Variants of a minibinder against an ATP-cone domain-containing protein

The target was an ATP-cone domain-containing protein from the Microgenomates group.

Target sequence: MYKVQKKDGTQEDFDPNKILSGVKKAGGSEEDAQKVLSEIQAWLPTAAQNNVVKALDIRTKGLEVLEQVSPEVFTKFKSYEKPPTS

Starting binder sequence: MDEFEKLIRRAVEKYERSGSEAIREAAEILKEVLREGSERSRRRRIREVIQRGENVRAGMFIVLFLGVEDPEVYELAEKYPSYKLLKHIFNF

Predicted structure:
């Protein structure tokens, strides 16, 4: 089972539900979330060292996949770009 | 060489050979930032990329890499909802 190494050096188990919930929080469908998860899981063996993968690498891969499979969600990111006023 | 410059160079190394156009474009922007002569100027250029929002796709990858390691980039990006949501997608 893969472990995720976080910025602070701690590790936790890779949790597919974090991927699924993250895509849905960004406005993606369940189908979009499953596609992103599937691509990340297929990529994990190539990215992990001793079954450990860096969180940044997962996030980078996930954003890359999201851009490819669900441009609509990527557009919603853009729609939130208004700067704060106060 | 300051730590911010080292971080940017690592981002370029990771990104410049990507198959993704958005990621490669992020690398090109960062290479331009590296041409600045000081940490202050590099931070100003990064701030401009984030604040203008002219290239949100590339900007998201820049924020993703730099914001994990650099607290000033992290806090700046949180002022802008499109970049703030980036960290929630893959909550690791």
């Amino acid at each position: 089972m893969y472990k995720v190494q976080k910025k602070d050096g701690t590790q936790e188990d890779f949790d597919p539900n974090k991927i699924l919930s993250g895509v849905k929080k960004a406005g993606g469908s369940e189908e979009d979330a499953q596609k992103v998860l599937s691509e990340i899981q297929a990529w994990l063996p190539t990215a992990a060292q001793n079954n450990v993968v860096k969180a940044l690498d997962i996030r980078t891969k996930g954003l890359e996949v999201l851009e490819q499979v669900s441009p609509e969600v990527f557009t919603k990111f853009k729609s939130y770009e208004k700067p704060p006023t106060s | 060489m300051d730590e911010f410059e080292k971080l940017i160079r690592r981002a370029v190394e990771k990104y410049e050979r990507s198959g993704s156009e958005a990621i490669r474009e992020a690398a090109e922007i960062l290479k331009e930032v590296l041409r600045e002569g000081s940490e202050r100027s590099r931070r100003r250029r990064i701030r401009e990329v984030i604040q203008r929002g002219e290239n949100v796709r590339a900007g998201m990858f820049i924020v993703l890499f730099l914001g994990v390691e650099d607290p000033e980039v992290y806090e700046l990006a949180e002022k802008y909802p499109s970049y703030k949501l980036l960290k929630h997608i893959f909550n690791f």

All structures and binding effects described here were predicted by computation, not measured.

The first variant, F61K with N91Q, was flagged for a predicted loss of affinity and gave no reliable pose. The binder's F61 had rested against target L63 and E64, while its N91 only grazed target E12 and K18. Trading a packed ring for a charged chain seemed the likelier cause, though the edits were not separated.

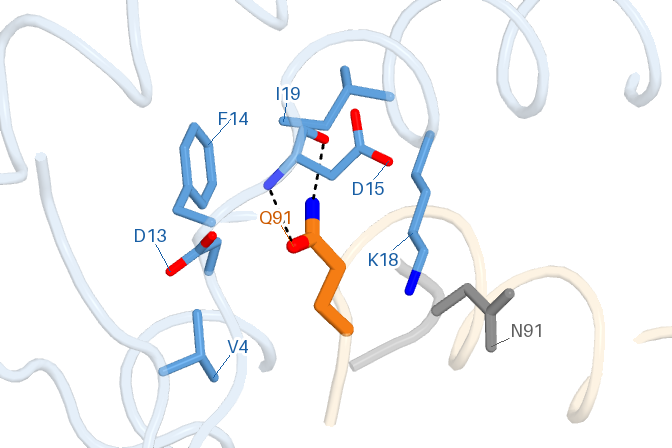
N91Q near target F14, D15 and K18, with the old side chain gray, the new one orange and target residues blue. Each close-up shows one of several predicted models, with close polar atoms joined by dashes; the text counts only contacts that most of the models share.

Modeling suggested that P81N with I89E loosened binding greatly relative to the current lead, still the starting design. Binder P81 had leaned on target Y80, and binder I89 on target G22, A26 and F77. The variant could not be placed with confidence, but a carboxylate would probably be costly in that nonpolar patch.

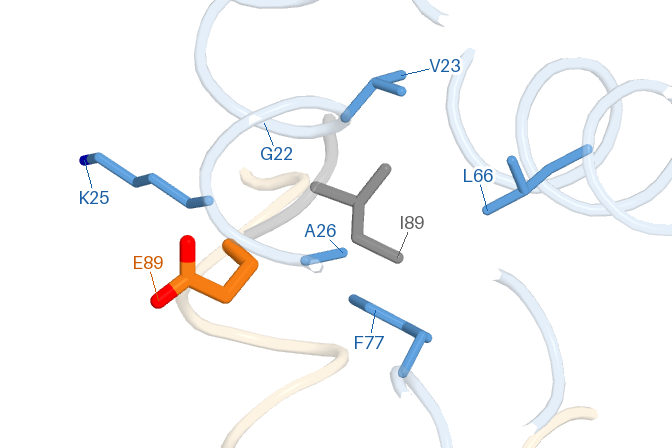
I89E beside target G22, A26 and F77.

Built into the current lead, Q51E was predicted to preserve binding. The glutamine had made no lasting contact, whereas the glutamate formed a backbone hydrogen bond to target Y80. This brought no evident advantage, and the lead stayed as it was.

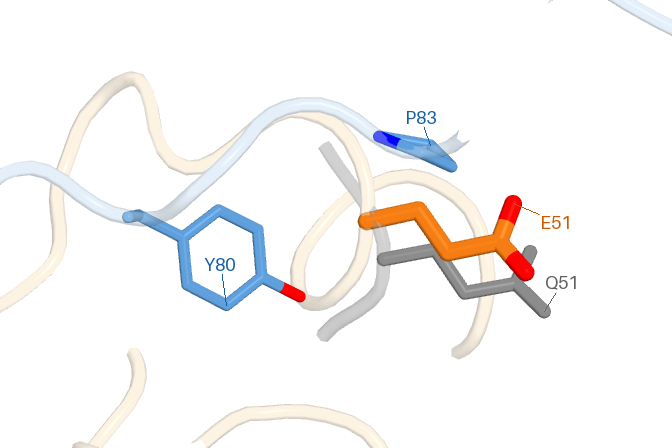
Q51E with target Y80 and P83.

M60F came back as a predicted affinity loss. The methionine, on the binder's fourth helix, had fitted against target F74 and F77. No dependable pose emerged with phenylalanine, perhaps because a rigid ring could not mold itself to those aromatics as a flexible chain did.

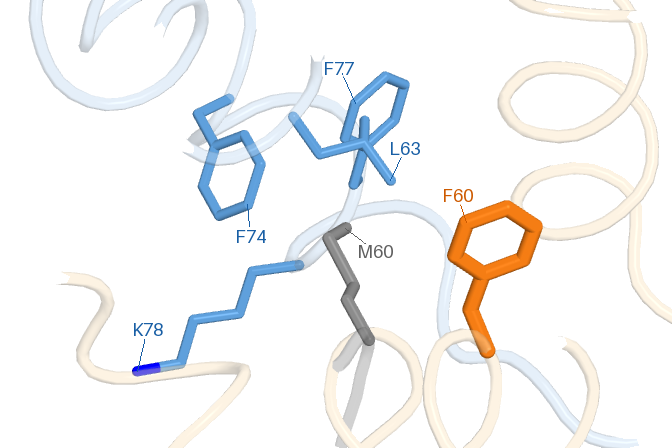
M60F facing target L63, F74 and F77.

The modeled complex suggested that Y80D with N91A left binding about the same, and neither edit was kept. The aspartate gave up the tyrosine's packing against target P83 and P84, while the alanine gained a backbone hydrogen bond to target R59. Either the effects canceled or both were minor.

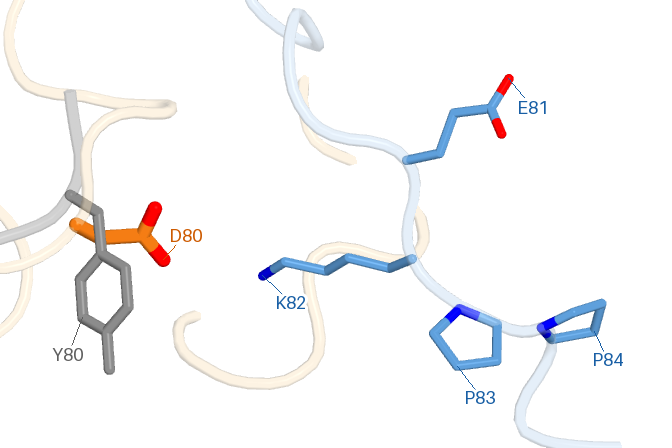
Y80D near target K82, P83 and P84.

Introduced together, F61V and I89Y were predicted to weaken binding, and the binder's placement became uncertain. Valine may have been too short to cover target L63 and E64 as phenylalanine had, or tyrosine too bulky for the isoleucine's seat beside target G22 and A26.

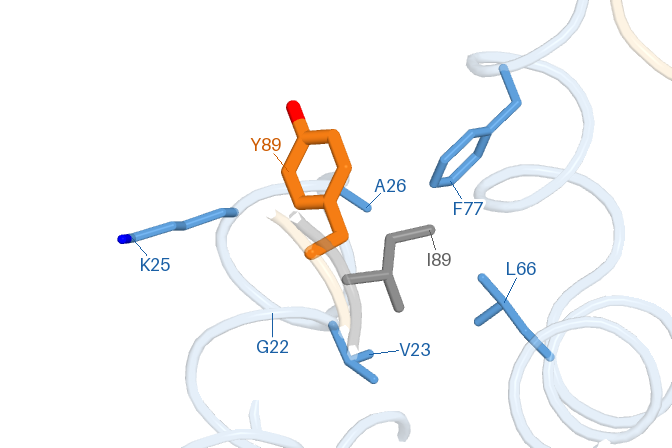
I89Y among target G22, A26 and F77.

Q51E with K87L registered a predicted gain in affinity and became the current lead. Binder E51 only brushed target K82, but L87 made a backbone hydrogen bond to target R59, where the lysine had held no steady contact. The backbone of binder I89 engaged that arginine too. Since Q51E alone had been neutral, K87L was the likelier contributor, possibly by removing a positive charge near the arginine.

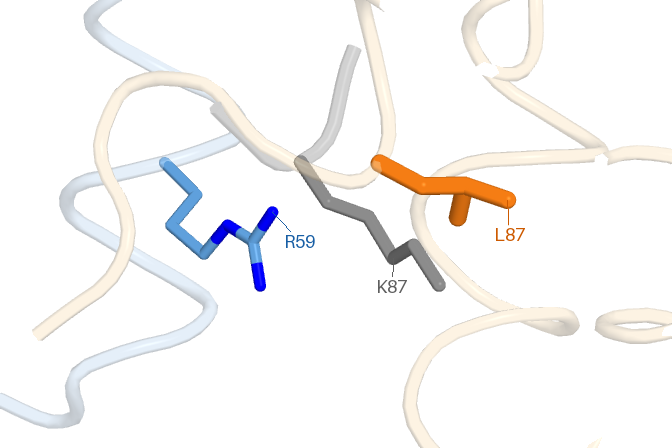
K87L next to target R59.

According to the modeling, I50F with F90K bound far more weakly than the current lead and had no trustworthy pose. Binder I50 had scarcely reached target Y80, whereas binder F90 had nestled among target I19, G22, V23, R59 and G62. Putting lysine in a largely nonpolar pocket edged by arginine was the more plausible culprit.

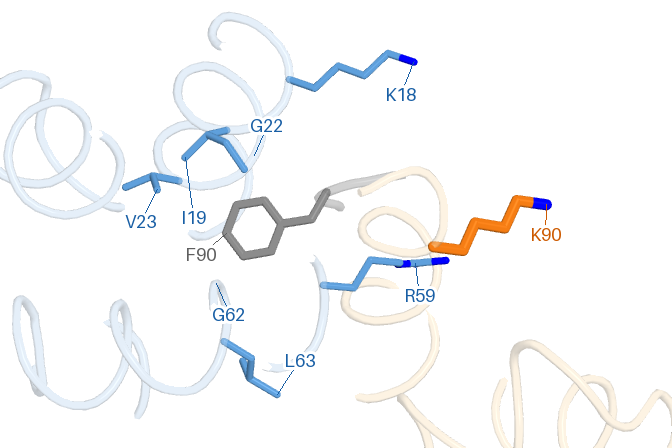
F90K, laid onto the earlier design's pose, with target I19, G22, V23 and R59.

Engineered into the current lead, L85F with L86F was expected to leave affinity about unchanged. On the binder's sixth helix, F85 met target K25, A26 and F77 just as leucine had, and F86 extended beyond target L63 to F74 and F77. Binder I89 lost its hydrogen bond to target R59, however, which may have offset the added packing. The pair was not carried forward.

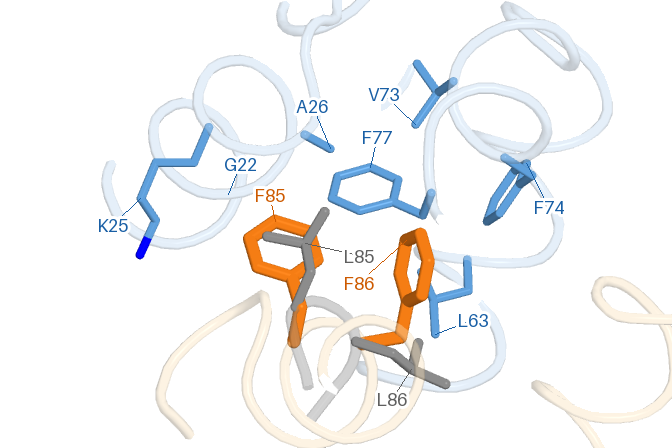
L85F and L86F against target A26, L63, F74 and F77.

A22S with F61Y was flagged for a large predicted affinity gain and became the current lead. Binder Y61 kept the ring's packing on target L63 and E64, adding hydrogen bonds to their backbone and to target E67. Binder S22 also bonded to that glutamate, which alanine had hardly touched. Both hydroxyls thus offered donors to an acidic side chain.

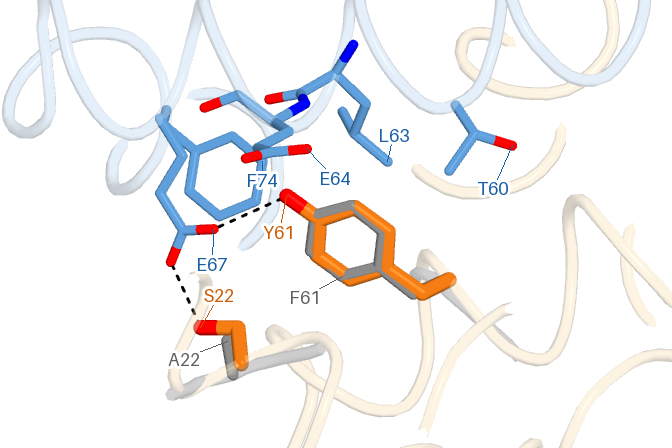
F61Y and A22S with target L63, E64 and E67.

Modeling of the reversal, Y61F, pointed to much looser binding than in the current lead, with no reliable pose. Only the tyrosine's hydroxyl had been removed, so its hydrogen bonding appeared central to the previous gain, which binder S22 could not sustain alone.

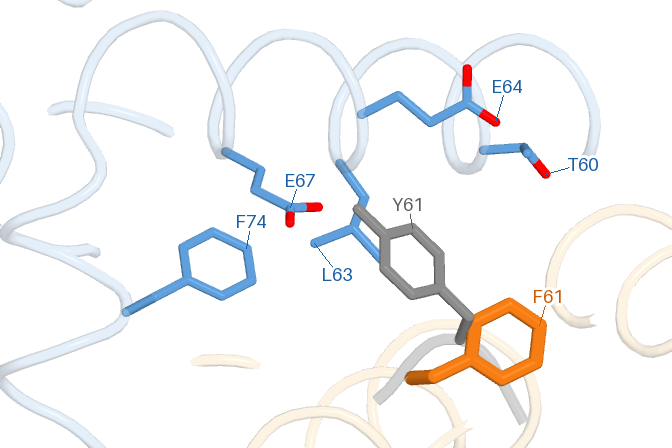
Y61F beside target L63, E64 and E67.

Placed in the current lead, Y61W was predicted to loosen binding sharply. Tryptophan still covered target L63 and E64 and even reached F74, but the tyrosine's hydrogen bonds were gone. More aromatic surface was apparently no substitute for a well-placed hydroxyl.

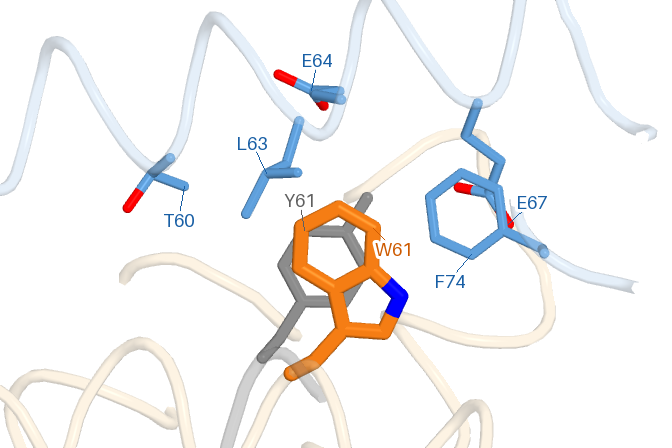
Y61W with target L63, E64, E67 and F74.

For Y15F with F92Y, the prediction was a loss of affinity. Binder position 15 largely let go of target T60. At the binder's C terminus, Y92 bonded to the backbone of target D15 and picked up E12 and A55, but gave up the phenylalanine's packing on target F14 and I19. The hydroxyl may have drawn the ring out of its hydrophobic seat, though either edit could have been responsible.

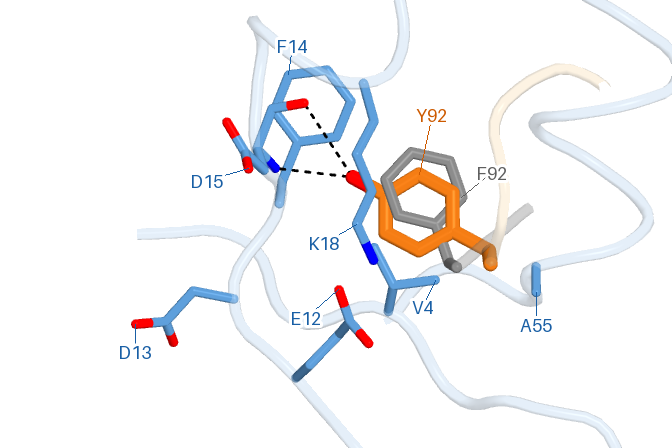
F92Y among target V4, E12, D15 and K18.

The modeled complex indicated that L64Y with F65I weakened binding greatly. Both original binder residues had pressed against target L56. The tyrosine kept target R59 and T60 but exchanged L56 for L63, and the isoleucine made no stable contact. Uncovering target L56, along with the loss of backbone hydrogen bonds to R59 elsewhere, plausibly explained the drop.

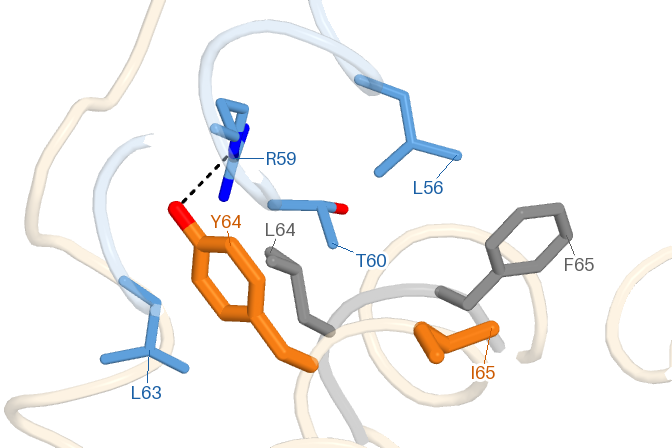
L64Y and F65I near target L56, R59, T60 and L63.

Built into the current lead, L86A was predicted to tighten binding, and this variant took over as lead. The leucine had packed against target L63 and made a backbone hydrogen bond to R59, whereas alanine merely grazed L63, so the local contacts did not explain the gain. The smaller residue may have let the binder's tail settle, since its I89, N91 and F92 gained contacts with target A26, K18 and A55, respectively.

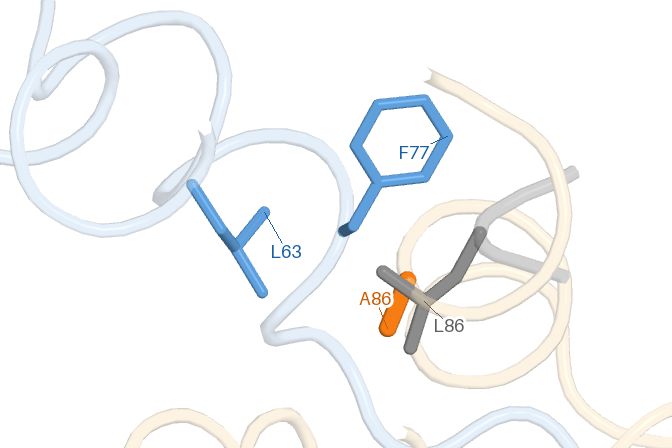
L86A beside target L63 and F77.

F90D drew a flag for a large predicted loss of affinity. Aspartate held none of the phenylalanine's contacts around target I19, G22 and V23, and binder F92 also came away from target V4 and F14. This single edit implied that the hydrophobic ring anchored the surrounding tail.

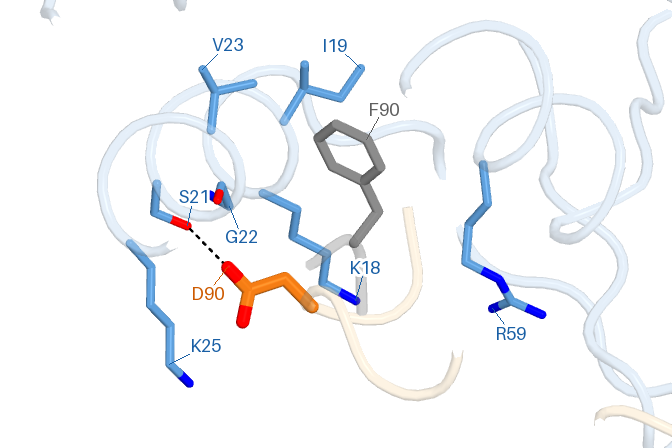
F90D with target I19, G22, V23 and R59.

The model suggested that V68E with K79E bound far less tightly than the current lead. Binder E68 packed on target K7 and L56 and formed a salt bridge with R59, but target K7 lost both the valine's backbone hydrogen bond and its salt bridge with binder E69. Binder position 79 only skimmed target P83 before and after. The new ion pair seemingly did not repay the disruption around it.

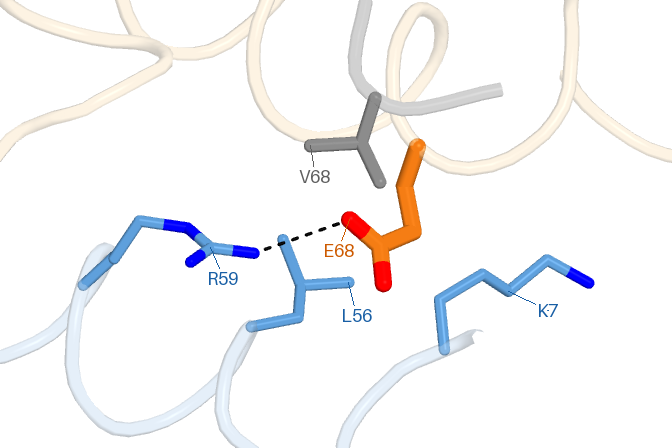
V68E near target K7, L56 and R59.

The best design overall was the L86A variant, which also carried A22S, Q51E, F61Y and K87L. It was predicted to bind far better than the start, with a confidently modeled interface.

Final binder sequence: MDEFEKLIRRAVEKYERSGSESIREAAEILKEVLREGSERSRRRRIREVIERGENVRAGMYIVLFLGVEDPEVYELAEKYPSYKLALHIFNF

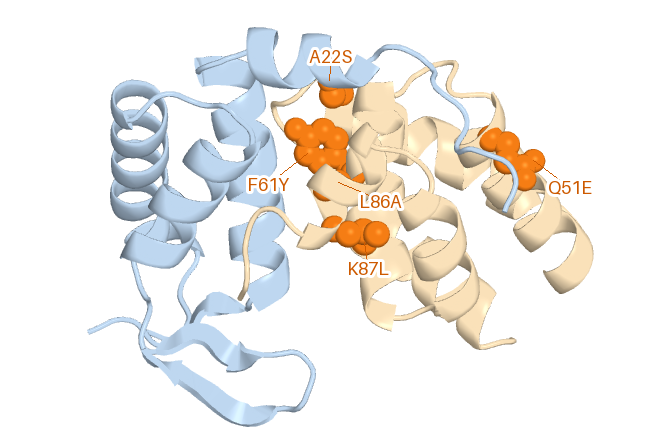
The whole final complex, with the target pale blue, the binder pale orange and side chains that differ from the start as orange spheres.

The predictions favored a binder that gripped this target with its fourth helix and C-terminal tail. On the helix, they favored tyrosine at 61, packing on target L63 and E64 and hydrogen bonding to E67, which binder S22 and R57 also engaged. They preferred flexible methionine at binder position 60 against target F74, and hydrophobic L64 and F65 over target L56, with binder V68 and E69 holding target K7.

In and near the tail, they favored phenylalanines at binder positions 90 and 92 around target I19, isoleucine at 89, a small residue at 86 and probably an uncharged one at 87, with backbone available to target R59. They disfavored charges at the binder's hydrophobic anchors, loss of the hydroxyl at 61, and bulkier rings at 60 or 61.